# Side-chain changes in a minibinder against SecB

The starting design was a 64-residue minibinder modelled against the protein-export protein SecB from Chromatiales.

Target sequence: MSETNAANTQPEQPPVLIRKVYLKDSSFEAPNTPQIFSENWKPEVNIQLSNSGTSLGNNAYEVVLSITITTKLGDKTAYLIEVHQAGIFETSGIPEEDIPRFLGTFCPANLFPYLRQTVDDLLHKGGFPGFLLTPVDFDAIYEGQAQQKQQQAAAGEAKH

Starting binder sequence: MYEALVLPRDLSPKNEYKMMILGMNIKTEEEAIAIARKAREEYKDELDKYIFMIAGPDGFKEIR

Co-folded model of the target and the binder:
């Protein structure tokens, strides 16, 4: 049977290529060791996440997903973590109007598991309990921004 | 749970794109608003570049 629907189907969209994934920078600091290990583990964890994309020309972007984690026990810092997880993404098969969504959703979503693992690994190496970063719904954030902009245009009478 | 967000006003970046989640799993709407307003004050010279929002169970809300 030479029936392979794959042989008769052309790609409806070119494949999105992830050219490279790399750790651009990381740091771990635990300024109050070893004394902090004697404290009751009731952590207050503060997390900031940043996603940035920069054109490299030739239909390529560097996307960097960055996190800063500061964890305290009372007034004392247990640890500070900074991770910059990067990738090079090819956009040649993506319509220009879809590139912002690609950079804001697909790209960070594909980098996030690497960043999550790096954070967990650093925590274990630091002698602290590991944790797995809470999932981020990058599509929901993008859609929420788009909906707010659409509502503002309608309310502001952007068109007559 | 709530998030505090800094998002670009221009969804069609030519050279670069940046967004930030300033707090995750924030317990109350009031706390999320405070974080977003503090960020808006810190970035007051760049209000033409960024929009400040919170996200929660009822959706997204821009912070002025």
């Amino acid at each position: 049977m030479s029936e392979t629907n794959a042989a008769n189907t052309q790609p409806e969209q070119p494949p999105v290529l992830i050219r490279k994934v790399y750790l651009k920078d990381s740091s771990f600091e635990a300024p109050n060791t070893p004394q902090i290990f004697s404290e009751n583990w009731k952590p207050e964890v503060n997390i900031q996440l940043s996603n940035s994309g920069t054109s490299l020309g030739n239909n390529a972007y560097e996307v960097v997903l960055s996190i800063t984690i500061t964890t305290k026990l009372g007034d004392k810092t247990a640890y500070l973590i900074e991770v910059h997880q990067a990738g090079i993404f090819e956009t040649s098969g993506i319509p220009e109007e879809d590139i912002p969504r690609f950079l804001g959703t697909f790209c960070p979503a594909n980098l996030f598991p690497y960043l999550r693992q790096t954070v967990d690994d650093l925590l274990h190496k630091g002698g602290f309990p590991g944790f797995l970063l809470t999932p981020v719904d990058f599509d929901a954030i993008y859609e929420g921004q788009a909906q707010q902009k659409q509502q503002q245009a309608a309310a502001g009478e952007a068109k007559h | 749970m709530y998030e505090a967000l800094v998002l670009p006003r221009d969804l069609s970046p030519k050279n670069e794109y940046k967004m930030m989640i300033l707090g995750m799993n924030i317990k109350t709407e009031e706390e999320a608003i405070a974080i977003a307003r503090k960020a808006r004050e810190e970035y007051k010279d760049e209000l033409d570049k960024y929009i400040f929002m919170i996200a929660g169970p009822d959706g997204f809300k821009e912070i002025r």

The binder's second strand paired with a target strand through backbone hydrogen bonds, joining binder Y17, M19 and I21 to target G53, N51 and L49. Binder L5, L7, M53 and F60 lay along the target helix bearing I141, Q145 and Q148, while binder P13 reached another helix at P100.

All structures and binding outcomes described here were computed, and none was measured. Each trial altered the best design so far, called the parent.

## Trial 1: L7F

L7F was predicted to be unfavorable for binding. The leucine, in the binder's first strand, had rested against target I141 and Q145. The variant could not be placed reliably, so contacts offered no explanation. The parent was kept.

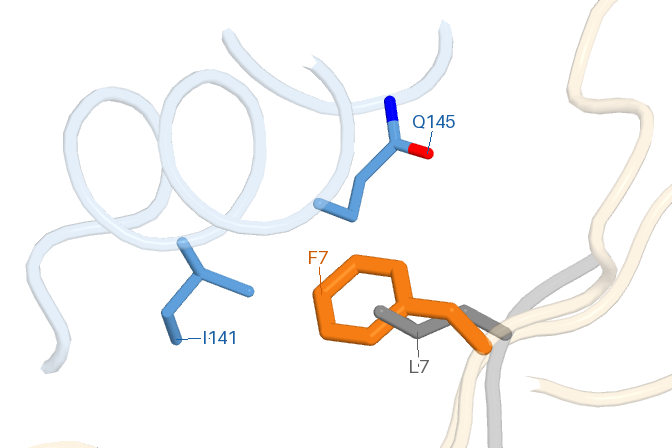
L7F near target I141 and Q145, with the old side chain gray, the new one orange and target residues blue. Only one of the repeated predictions is pictured each time, with dashes for its possible hydrogen bonds; the text goes by what most predictions agree on, which may be fewer bonds.

## Trial 2: L11P

Variant L11P behaved as an improved binder in the model and became the parent. This loop position exchanged contact with target Q145 for contact with P100, and binder P13 gained target I99. Proline restricts the backbone and may have steadied the loop against this nonpolar patch.

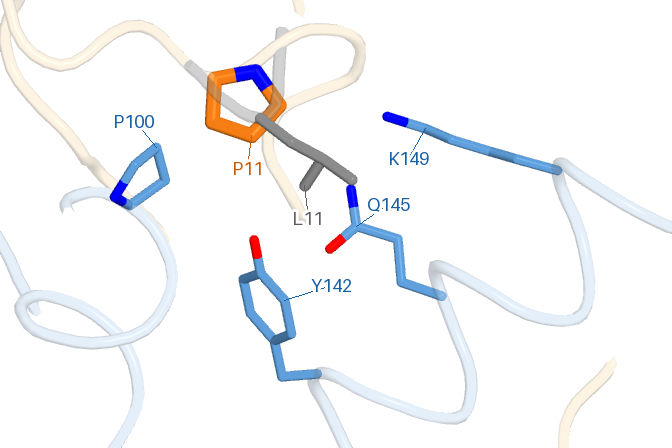
L11P with target P100, Y142, Q145 and K149.

## Trial 3: S12I and F60N

S12I with F60N left the predicted hold far looser, and the pair was discarded. Binder loop residue S12 had only grazed target P100, whereas F60, in the fourth strand, had covered A140, I141 and G144. The variant had no dependable placement. Losing the aromatic cover was a plausible cause, but neither change was tested alone.

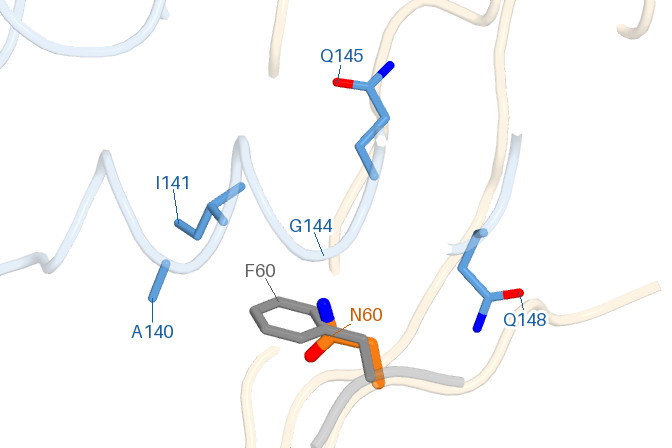
F60N with target A140, I141, G144, Q145 and Q148.

## Trial 4: M53F

Predicted binding after M53F was far worse than that of the parent, which was retained. In the binder's third strand, methionine had touched target Q145 and Q148, while phenylalanine kept only Q148. Binder P13 also lost target E96. The rigid ring may have fitted this parent poorly.

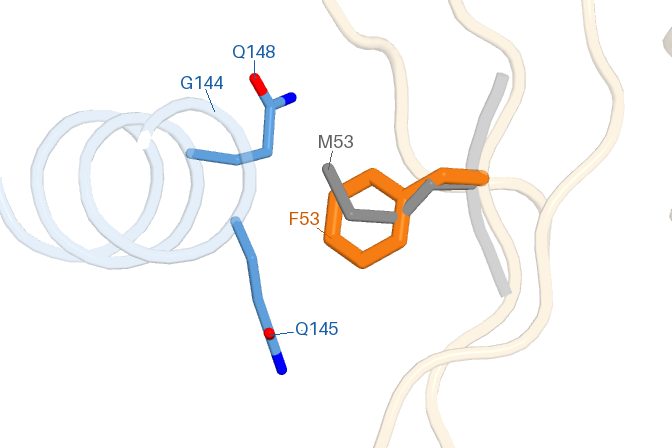
M53F with target G144, Q145 and Q148.

## Trial 5: K18H and M20E

The binder with K18H and M20E was a stronger predicted hit and became the parent. Both positions lay in the pairing strand. Lysine had brushed target N51 and S52, whereas histidine hydrogen-bonded to S52. Glutamate rested against target S50 as methionine had. Polar side chains plausibly suited these serines, although the two changes were not separated.

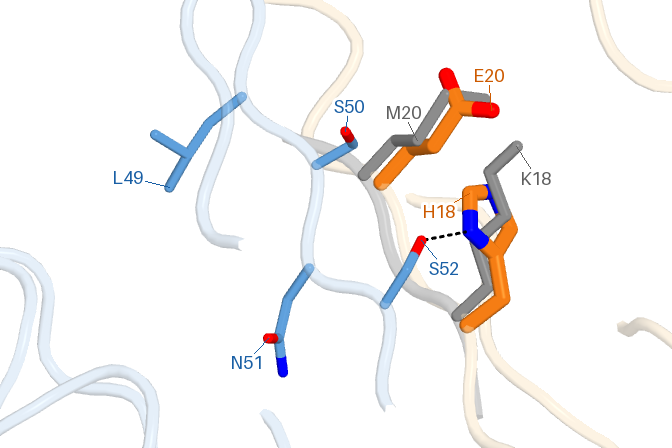
K18H and M20E with target L49, S50, N51 and S52.

## Trial 6: Y17Q

The predicted effect of Y17Q was strongly unfavorable, and it was rejected. From the pairing strand, tyrosine had spanned target P100, L103 and G104. Glutamine kept the backbone bond to G53 but, of those helix residues, reached only L103. Binder H18 also lost its bond to target S52. A broad ring probably covered this nonpolar surface better.

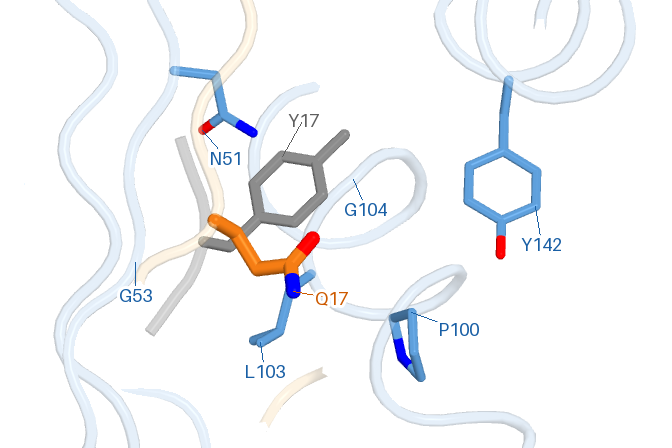
Y17Q with target N51, G53, P100, L103, G104 and Y142.

## Trial 7: E20N and I21L

The E20N and I21L variant was modelled as a severely compromised binder and was dropped. Asparagine only skimmed target S50, where glutamate had rested. Leucine kept its contacts with target L49 but met V136 instead of I141. Binder H18 lost its bond to target S52, and M19 its side-chain contact with N51. Either change could have unsettled the pairing strand.

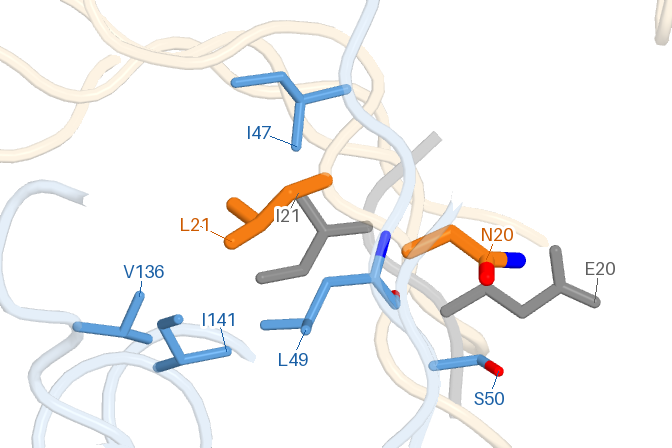
I21L and E20N with target I47, L49, S50, V136 and I141.

## Trial 8: R9Y and Y17A

R9Y with Y17A greatly loosened the computed hold, so the parent stood. Binder loop position 9 went from a faint contact with target Q145 to resting against Q152. Alanine, like glutamine before it, kept target G53 and L103 but lost P100 and G104. This again suggested a need for the ring, though R9Y may have contributed.

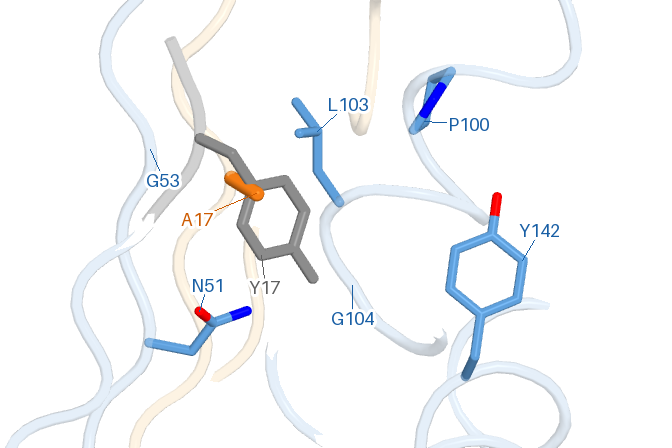
Y17A with target N51, G53, P100, L103, G104 and Y142.

## Trial 9: L7F

Predicted binding after L7F, now made alongside P11, H18 and E20, was better than the parent's, and the change was carried forward. Phenylalanine met target I141 and Q145, as leucine had. The backbone bond from binder P8 moved from target Q145 to K149, while binder P11 and P13 regained target P100 and E96. The larger ring may have reseated the loop. The contrast with trial 1 suggested that its value depended on the other changes.

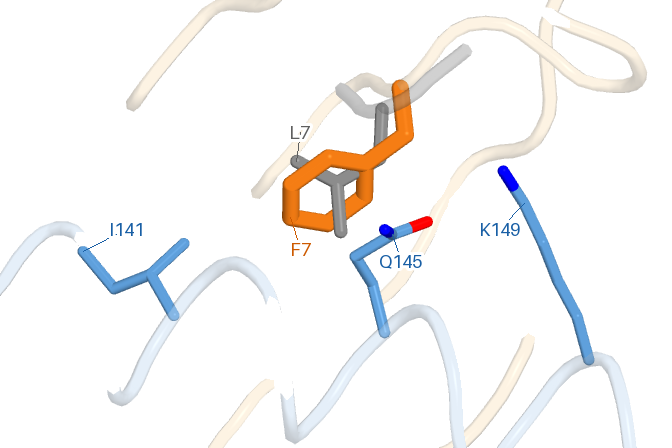
L7F with target I141, Q145 and K149.

## Trial 10: R9E and M19E

The binder with R9E and M19E was a weaker predicted hit and was set aside. Binder position 9 remained marginally in touch with target K149. In the pairing strand, E19 kept methionine's contacts with target N51 and added a hydrogen bond. The cost of partly burying a charge may have outweighed that bond, but M19E was not tested alone.

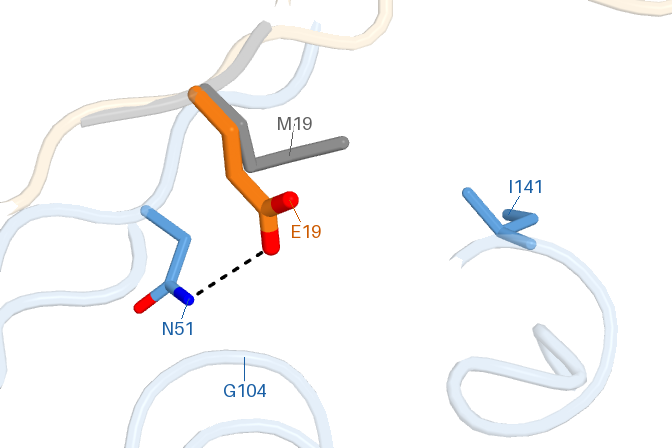
M19E with target N51, G104 and I141.

## Trial 11: F60R

The computed call on F60R was strongly unfavorable, and it was rejected. Phenylalanine had covered target I141, G144, Q145 and Q148. Arginine kept only G144 among these and hydrogen-bonded to Q147. Binder F7 also lost target I141. Even with a new salt bridge from binder D10 to target K149, polar contacts apparently could not replace the nonpolar cover.

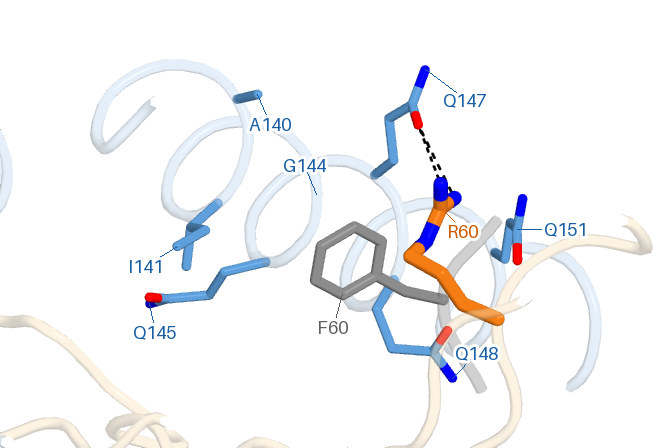
F60R with target A140, I141, G144, Q145, Q147, Q148 and Q151.

## Trial 12: K27E and M53F

The K27E and M53F variant was predicted to bind about as well as the parent, which was kept. Binder loop position 27 made no lasting target contact with either charge. F53 retained target Q145 and Q148 and added K149, without evident benefit.

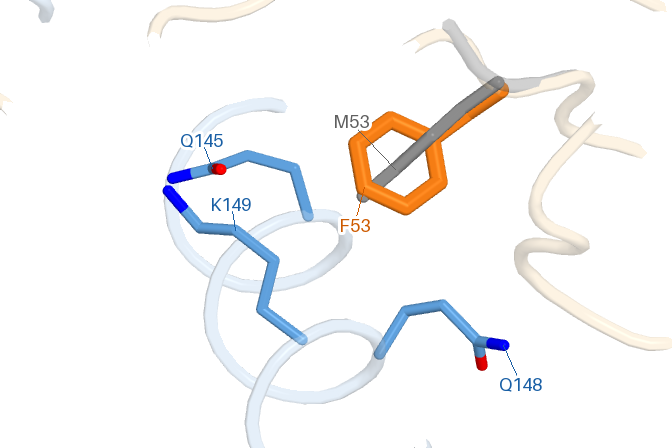
M53F with target Q145, Q148 and K149.

## Trial 13: M53F

M53F alone left the predicted hold about as it was and was not adopted. The ring again added target K149 to methionine's contacts, implying that K27E had mattered little. Unlike in trial 4, contact with target Q145 survived, which may explain why this parent tolerated the change.

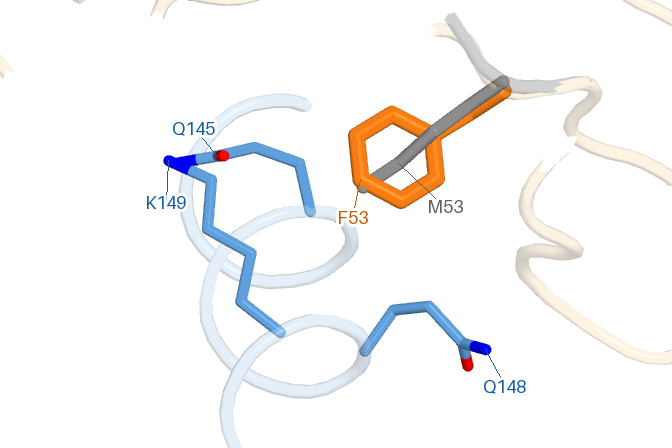
M53F with target Q145, Q148 and K149.

## Trial 14: P11V and Y17F

Predicted binding after P11V and Y17F was worse than the parent's, and both were discarded. Valine touched target P100 as proline had. Phenylalanine retained target G53, L103 and G104 but lost P100. A more flexible loop or the missing tyrosine hydroxyl could have been responsible.

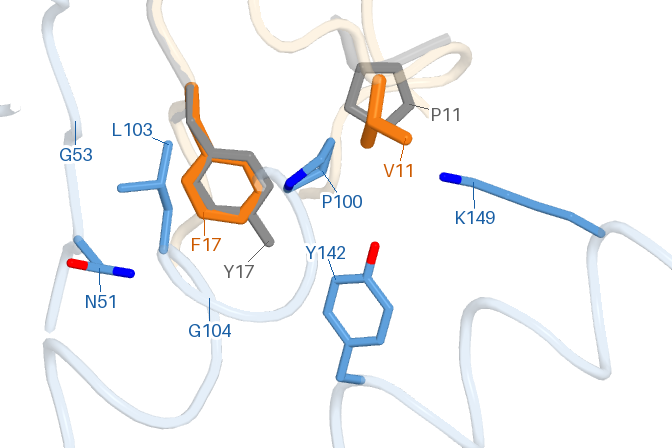
Y17F and P11V with target N51, G53, P100, L103, G104, Y142 and K149.

## Trial 15: E3L

The binder with E3L was a far weaker predicted hit and was dropped. In the first strand, leucine settled against target I141, which glutamate had scarcely reached. However, binder P11 and P13 lost their contacts with target P100, E96 and I99. The added nonpolar contact may have shifted the binder, though the cause was unclear.

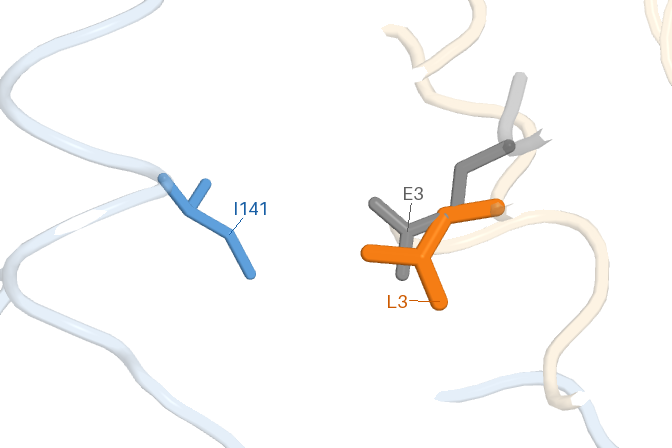
E3L with target I141.

## Trial 16: L5N

L5N was predicted to be neutral, and the parent was kept. This first-strand leucine had lightly touched target I141, and asparagine made no persistent contact. Binder D10 gained a salt bridge to target K149. The binder's P11 and P13 lost the same contacts as in trial 15, so that loss alone did not dictate the outcome.

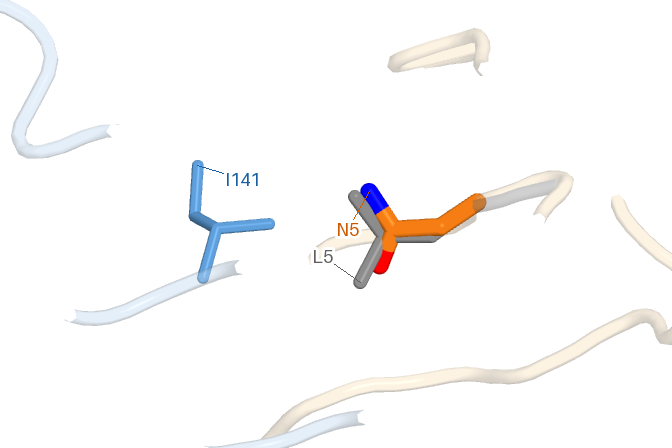
L5N with target I141.

## Trial 17: H18Y

Variant H18Y was modelled as a much poorer binder and was rejected. Tyrosine lay against target S50 and S52 but lacked histidine's hydrogen bond to S52, and the loop contacts of binder P11 and P13 were lost. The compact hydrogen-bonding ring probably suited this polar site better.

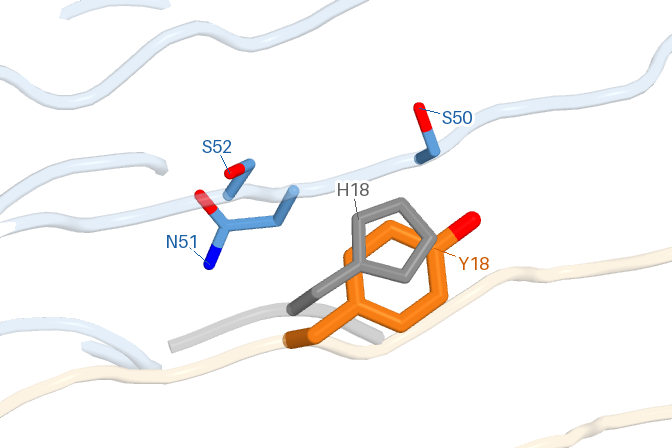
H18Y with target S50, N51 and S52.

## The final design

The best design came from trial 9 and carried L7F, L11P, K18H and M20E. It was predicted to bind far better than the starting design, with a confidently modelled interface.

Final binder sequence: MYEALVFPRDPSPKNEYHMEILGMNIKTEEEAIAIARKAREEYKDELDKYIFMIAGPDGFKEIR

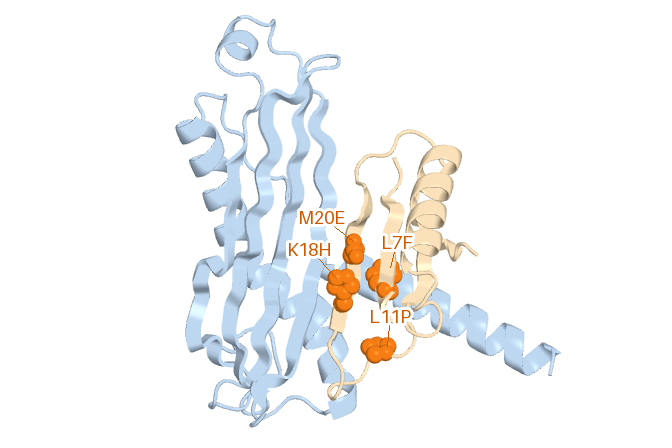
The final complex, with the target pale blue, the binder pale orange and side chains differing from the start as orange spheres.

## What the target wants from a binder

The predictions favored a binder strand paired with target L49, N51 and G53. Along it, they preferred tyrosine at binder position 17 over target P100, L103 and G104, and histidine at 18 for hydrogen bonding to target S52. Binder M19, E20 and I21 completed the best strand, although their replacements were tested only in pairs.

Against the target's I141 helix, the model favored phenylalanine at binder position 60 and, once the other retained changes were present, at 7. Proline was preferred at binder position 11, beside target P100, and methionine sufficed at 53. Binder positions 5 and 27 appeared tolerant.

The predictions argued against polar replacements for binder F60, removal of the Y17 ring, tyrosine at 18 and leucine at 3. An added contact was often no gain when established ones were lost, and the same change could fare differently in a different parent.